Side-chain replacements in a nanobody designed against a bacterial nucleotidyltransferase domain

The starting design is a 117-residue nanobody modelled against one face of a bacterial polymerase beta nucleotidyltransferase domain-containing protein.

Target: MRYRQTVLEREDEFMVKQYAMKALKKLRELLVRNFPEYVDRVILYGSQIDGKSKDYSDYDILVILKKPYDWKLKNEIYDKTWEIDFEYDILTDIRLISDYELETVKGKQSFISDALERGIVL

Starting nanobody: DVQLVESGGGVVQPGGSLRLSCVASGYTFSIWGMGWYRQAPGKEREKVAHILADGSTYYADSAKGRFTISRDESKNTVYLQMNSLRPEDTAAYYCRAFFWDDDRLYWGQGTLVTVSS

The predicted pose of the binder on its target:
Amino acid sequence: MRYRQTVLEREDEFMVKQYAMKALKKLRELLVRNFPEYVDRVILYGSQIDGKSKDYSDYDILVILKKPYDWKLKNEIYDKTWEIDFEYDILTDIRLISDYELETVKGKQSFISDALERGIVL
Amino acid sequence: DVQLVESGGGVVQPGGSLRLSCVASGYTFSIWGMGWYRQAPGKEREKVAHILADGSTYYADSAKGRFTISRDESKNTVYLQMNSLRPEDTAAYYCRAFFWDDDRLYWGQGTLVTVSS
């Protein structure tokens, strides 16, 4: 009985936004399909992980890229994320970083550490 | 620094029209993707319309047929033409955009639209 209660509480914490997780997994699939040479990982992080986000459905997403990227690629990725935002009626906040940049000062920003240590890889 | 400044809000009668503008400033880069959002008192912020970098447009069901999003790249400005306004369109309207120097989304400070008799 206690085991089942604990399991349900953990499942509820991970499934607080079950509809949103479905949308975010579709986002990952879309990004990998359209940018297979670039997309490494798509990570959900921030307040949505612990179920404490209550004000709006803003989802913090880190997209890790295998290669350096330019403004055209950034633009194409953001356009795809906005397609998902609109189709699933969610609000995402997308950040990009390349594998190369992870080894620089950009990779030392606190949101990067949060995503890599506590994030959900989609 | 980068700023998004909305204007064009005001008080109108039901059935009236307003045109909102969102001007991006700070850098000379083109606006690529922009969206209009709104928030009525006590409600969650909701999407109204998006114009993507490739020019594609998307509208919420509540806006389809009444609102038109458009872009003037030479002025770094995105517009929302709102026609056939209803009391339920009363909200603060915000624009949201990406800029190329930053890995960030930016929000404007909002412009108030009130539709009342």

Numbering runs sequentially along each chain, without an antibody scheme. All structures and effects reported here come from computational modelling of the complex, not from measurement.

The binder's CDR1 and CDR2 lie along a target helix, with His50 against the target's Trp82 and Phe86. CDR3 reaches the target's Trp71, Lys74 and Tyr78 and an adjacent strand. In the framework, Tyr37 rests on target Leu91 and Lys47 pairs with target Asp89. Each mutant is made from, and compared with, the working design, meaning the best one so far.

1. Phenylalanine in place of Gly33 (CDR1), with glutamate in place of Ala53 (CDR2), is predicted to weaken binding greatly. Gly33 only grazes target Trp82, while Ala53 lies against target Asn75 and hydrogen-bonds through its backbone to target Asp79. The mutant has no reliable pose. Repulsion between Glu53 and that aspartate is plausible, but cannot be separated from the effect of the new ring.

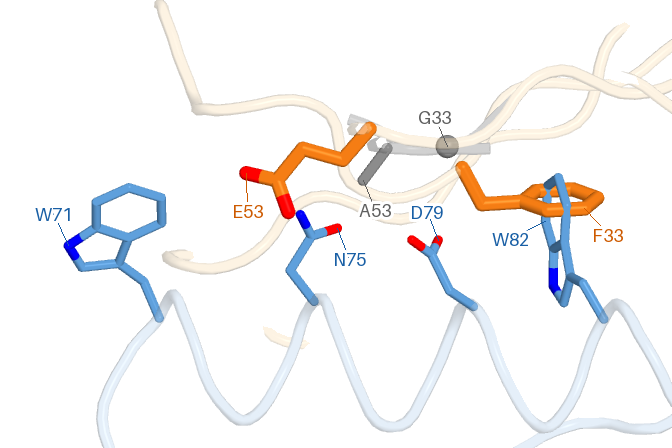
Phe33 and Glu53, laid onto the earlier pose, near target Trp71, Asn75, Asp79 and Trp82, with old side chains gray, new ones orange and target residues blue. Dashes in these pictures mark polar contacts in a single prediction; the text follows the consensus of the predictions, so the two can differ.

2. With glutamate in place of Asp54, arginine in place of Tyr58 (both CDR2) and serine in place of Asp102 (CDR3), predicted affinity is lower. Asp54 has a backbone hydrogen bond to target Asp79, Tyr58 leans on target Phe86, and Asp102 has no stable contact. The new pose is uncertain, though a charged arginine may suit the phenylalanine less well than a ring does.

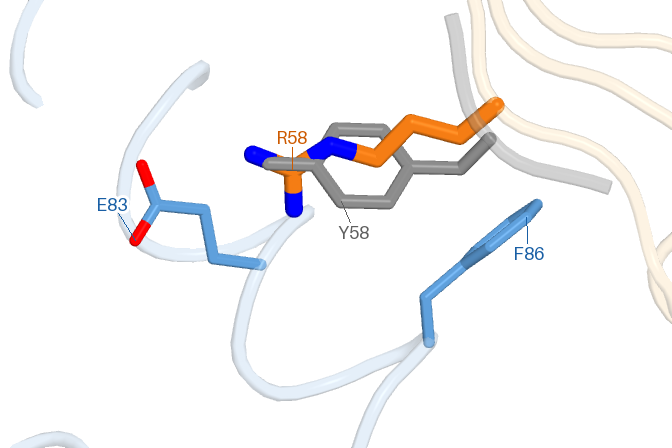
Arginine in place of Tyr58, with target Glu83 and Phe86.

3. Leucine in place of Met34 (CDR1) gives a poorer predicted binder. Met34 scarcely reaches target Trp82 and the mutant cannot be placed with confidence, so contacts offer no explanation. This position usually faces a nanobody's core, and the effect may be indirect.

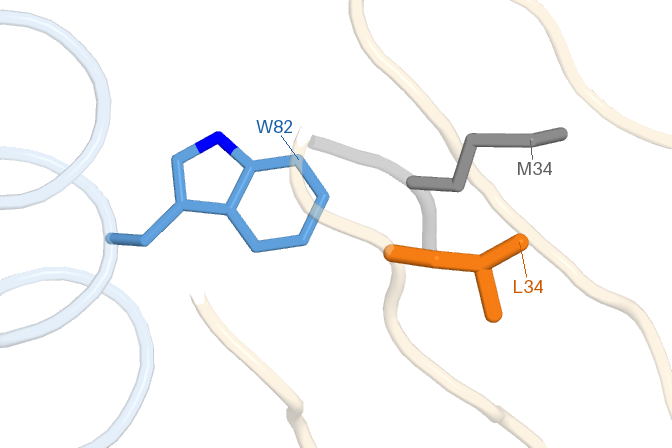
Leucine in place of Met34, with target Trp82.

4. Aspartate in place of Gly35 (CDR1), leucine in place of Phe98 and glutamate in place of Asp102 (both CDR3) are together predicted to impair binding. No dependable pose results. Phe98 normally sits against target Tyr78, and Gly35 lies at the edge of target Trp82, where a partly buried charge could be costly.

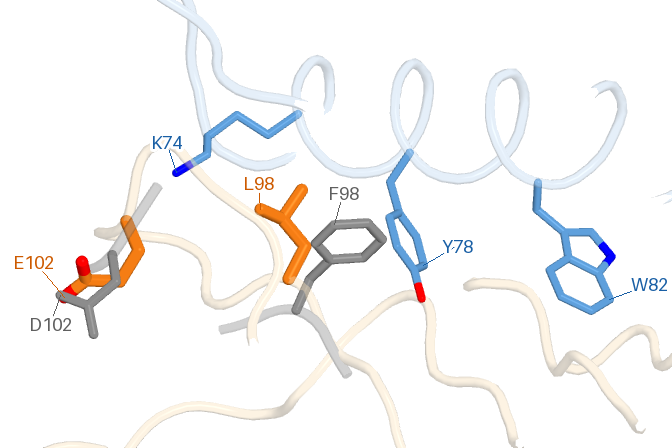
Leucine in place of Phe98 and glutamate in place of Asp102, with target Lys74, Tyr78 and Trp82.

5. Proline in place of Gly33 and isoleucine in place of Tyr58 make a much better predicted binder. Pro33 rests on target Trp82, which glycine hardly reached, and Ile58 keeps the contact with target Phe86 while adding target Glu83. Binder Leu52 shifts from that tryptophan to the glutamate, and Trp100 loses its backbone bond to target Lys74. Both new side chains are compact and nonpolar, which probably suits the helix's exposed rings. The pair enters the working design.

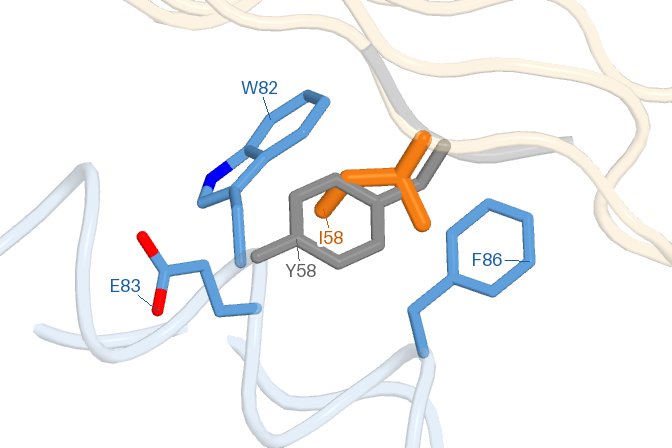
Isoleucine in place of Tyr58, with target Trp82, Glu83 and Phe86.

6. Tyrosine in place of both Arg96 and Phe98 (CDR3) is predicted to be strongly deleterious. In the working design, Arg96 forms a salt bridge with target Asp58 and lies against target Trp82, while Phe98 touches target Lys74 and Tyr78. The mutant's placement is unresolved, but tyrosine cannot supply the charge for that bridge, which is a likely contributor.

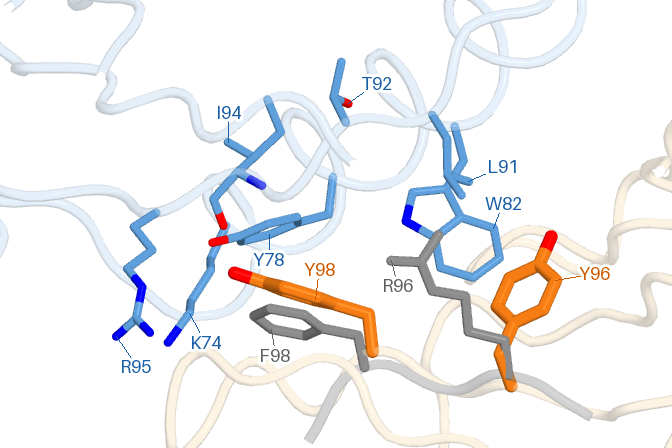
Tyr96 and Tyr98, laid onto the earlier pose, with target Lys74, Tyr78, Trp82 and Leu91.

7. Proline in place of both Phe98 and Trp100 (CDR3) leaves predicted affinity essentially unchanged. Pro98 retains target Tyr78 but not Lys74. Pro100 retains target Trp71 and trades packing on target Lys74 and Asn75 for a backbone bond to the lysine. Binder Arg96 gains a salt bridge to target Asp93, while Asp103 loses its own to target Lys74. Large rings thus seem dispensable at these two positions. The working design stands.

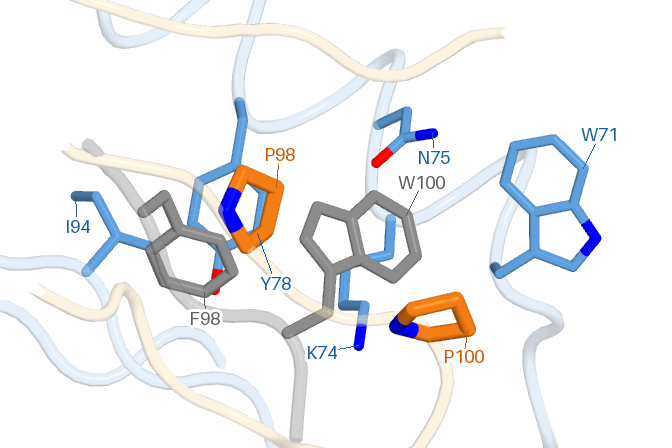
Proline in place of Phe98 and Trp100, with target Trp71, Lys74, Asn75 and Tyr78.

8. Alanine in place of Gly35, with leucine in place of Tyr59 (CDR2), yields a far poorer predicted binder. The original residues only brush target Trp82 and Phe86, respectively, and no trustworthy pose emerges, so contacts do not account for the loss. Taken with mutant 4, it hints that position 35 has little room for a side chain.

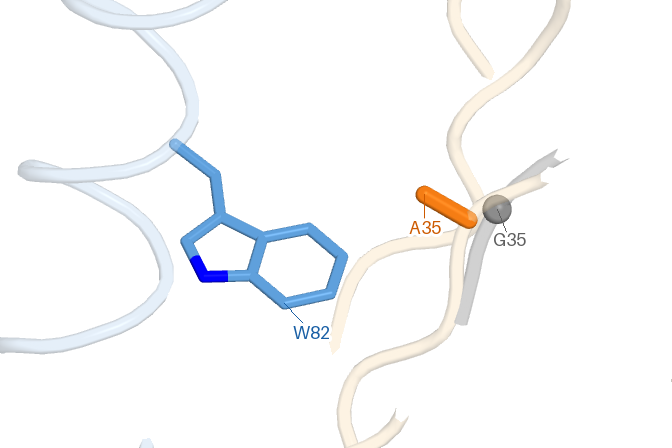
Alanine in place of Gly35, with target Trp82.

9. Arginine in place of Pro33, phenylalanine in place of Tyr59 and asparagine in place of Asp103 (CDR3) are predicted to weaken binding. Arg33 keeps target Trp82 and adds packing on target Tyr78, hydrogen bonds to target Asn75 and a salt bridge to target Asp79. Position 59 remains marginal, and Asn103 reduces the salt bridge with target Lys74 to a hydrogen bond. That change, or the cost of burying arginine, may outweigh the added contacts.

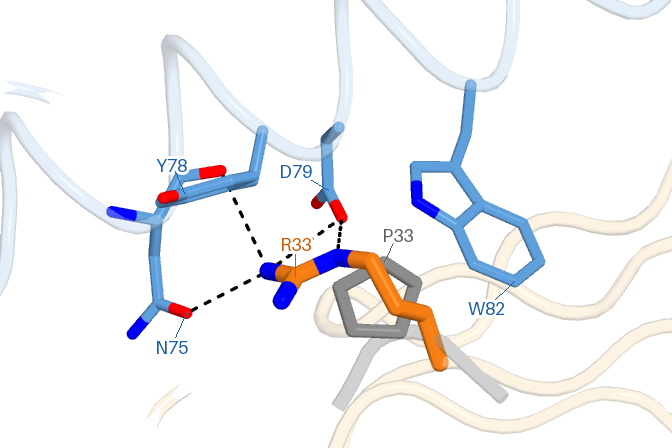
Arginine in place of Pro33, with target Asn75, Tyr78, Asp79 and Trp82.

10. With valine in place of Ile58, methionine in place of Tyr59 and leucine in place of Arg96, predicted affinity is much lower. The pose is again unreliable. Valine offers less surface to target Glu83 and Phe86, and leucine cannot pair with target Asp58. As in mutant 6, losing Arg96 accompanies a large drop, although neither mutant isolates it.

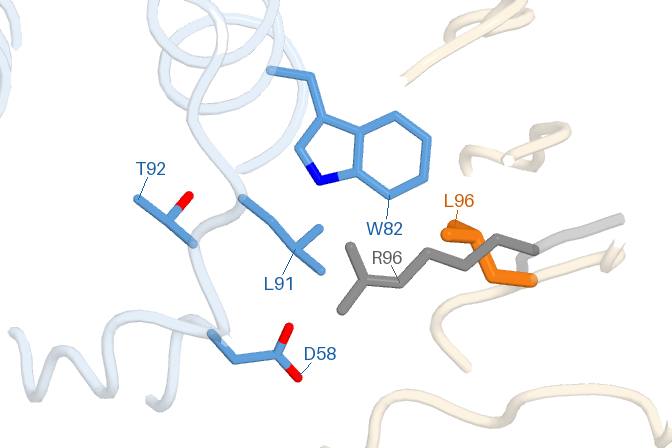
Leucine in place of Arg96, with target Asp58, Trp82, Leu91 and Thr92.

11. Alanine in place of Met34 and glutamate in place of Asp103 are predicted to improve binding. Ala34 stays at the margin of target Trp82, Glu103 preserves the salt bridge to target Lys74, and binder Trp100 gains contact with target Tyr78. The longer acid may let CDR3 settle differently, or the smaller residue 34 may relax CDR1. Both replacements are carried forward.

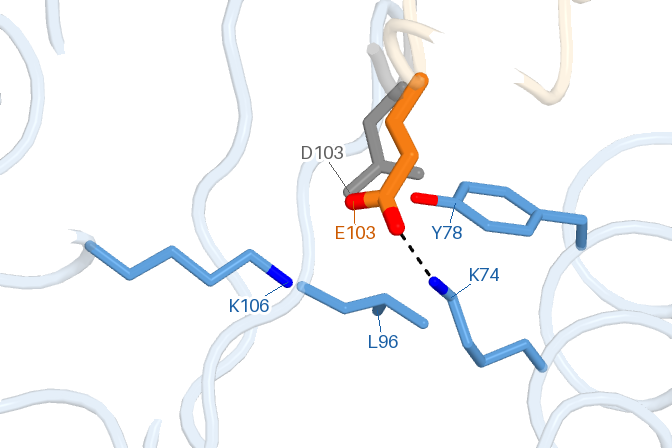
Glutamate in place of Asp103, with target Lys74, Tyr78 and Leu96.

12. Isoleucine in place of Asp102 is predicted to be beneficial. Neither residue touches the target consistently, so the effect appears indirect, perhaps through loop shape or removal of a negative charge near an acidic surface. Binder His50 gains a hydrogen bond to the backbone of target Trp82, Lys47 moves its bond from the backbone of target Ile90 to that of Phe86, and Ala53 no longer packs against target Asn75. Ile102 joins the working design.

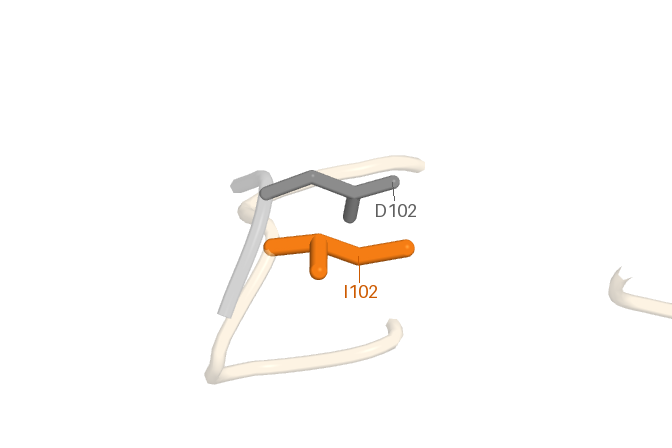
Isoleucine in place of Asp102, with no target residue near enough to draw.

13. Serine in place of Asp54, valine in place of Phe98 and proline in place of Trp100 are predicted to be neutral overall. Ser54 keeps the backbone bond to target Asp79 without the like-charge approach. Val98 touches target Tyr78 and now Trp82, while Pro100 lies against target Trp71, Lys74 and Tyr78 and bonds to the lysine through its backbone. Smaller nonpolar residues again seem sufficient here, but the set is not adopted.

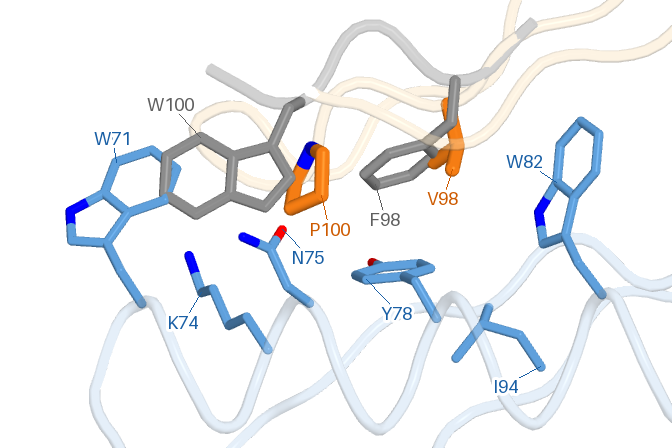
Valine in place of Phe98 and proline in place of Trp100, with target Trp71, Lys74, Tyr78 and Trp82.

14. Isoleucine in place of Leu52, with proline in place of both Ala53 and Ile58, is predicted to impair binding severely. These CDR2 residues cover target Asp79, Glu83 and Phe86 in the working design, and the mutant has no well-defined pose. Proline lacks an amide hydrogen, so it could break the backbone bond from position 53 to the aspartate or distort the hairpin.

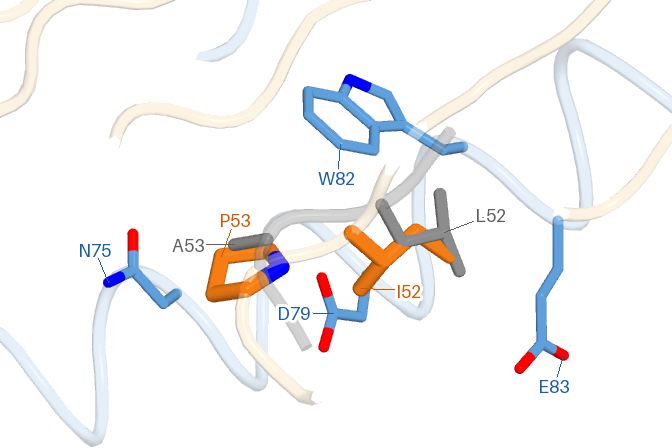
Isoleucine in place of Leu52 and proline in place of Ala53, with target Asn75, Asp79, Trp82 and Glu83.

15. Methionine in place of Pro33, serine in place of Trp100 and aspartate in place of Glu103 give about the same predicted affinity. Met33 covers target Tyr78 and Trp82 as proline does. Ser100 exchanges packing for hydrogen bonds to target Lys74 and Asn75, and Asp103 keeps the lysine salt bridge while bonding to target Tyr78. Polar contacts may compensate for the lost ring. The working design is retained.

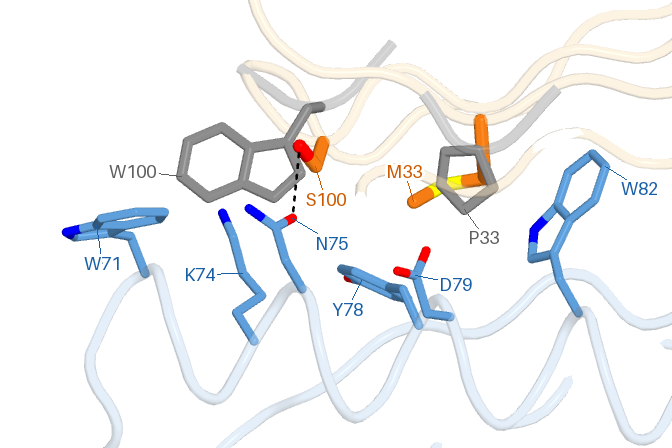
Methionine in place of Pro33 and serine in place of Trp100, with target Lys74, Asn75, Tyr78 and Trp82.

16. Glycine in place of Trp32 (CDR1), proline in place of Trp100 and asparagine in place of Leu105 (CDR3) are predicted to strengthen binding. Position 32 has no stable contact before or after, and Pro100 rests on target Trp71 and Tyr78. Whereas Leu105 lay against target Trp82 and Asp93, Asn105 hydrogen-bonds to the aspartate and to the backbone of target Thr92. Binder Arg96 exchanges a salt bridge with target Asp85 for one with Asp93, and Glu103 leaves target Lys74 to bond with Tyr78. A polar match to the strand may explain the gain, though no replacement is isolated. All three are kept.

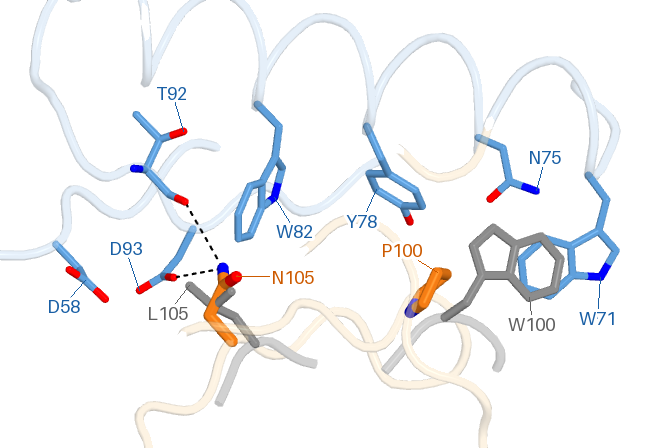
Proline in place of Trp100 and asparagine in place of Leu105, with target Trp71, Tyr78, Thr92 and Asp93.

Mutant 16 is the best design overall, a far better predicted binder than the start, with a confidently modelled interface. It carries Gly32, Pro33, Ala34, Ile58, Pro100, Ile102, Glu103 and Asn105.

Final nanobody: DVQLVESGGGVVQPGGSLRLSCVASGYTFSIGPAGWYRQAPGKEREKVAHILADGSTIYADSAKGRFTISRDESKNTVYLQMNSLRPEDTAAYYCRAFFPDIERNYWGQGTLVTVSS

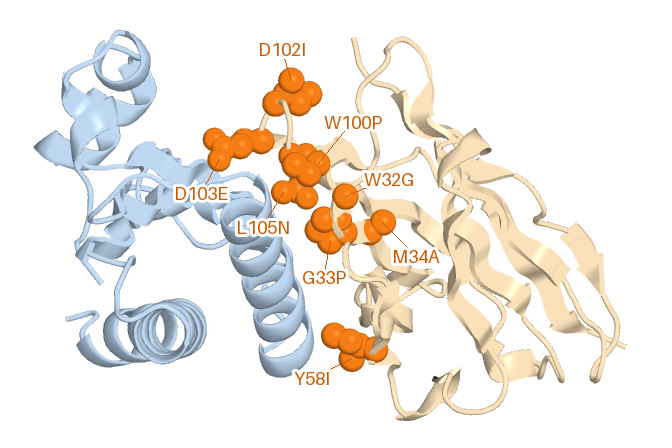
The final complex, with the target pale blue, the binder pale orange and side chains that differ from the start as orange spheres.

The predictions favor covering the target's Trp71, Tyr78, Trp82 and Phe86 with mostly nonpolar side chains: proline or methionine at binder position 33, isoleucine at 58, and phenylalanine or a smaller residue such as valine or proline at 98, alongside His50. Position 100 needs no large ring. Around this patch they favor Arg96 for the target's Asp58 and Asp93, Lys47 for its Asp89, Asn105 for its strand, an acid at 103 and a CDR2 backbone free to bond with its Asp79. Away from direct contact, isoleucine is preferred to aspartate at 102. They disfavor leucine at 34 and, on evidence from combined replacements only, removing Arg96, adding a side chain at 35, or placing glutamate or proline at 53.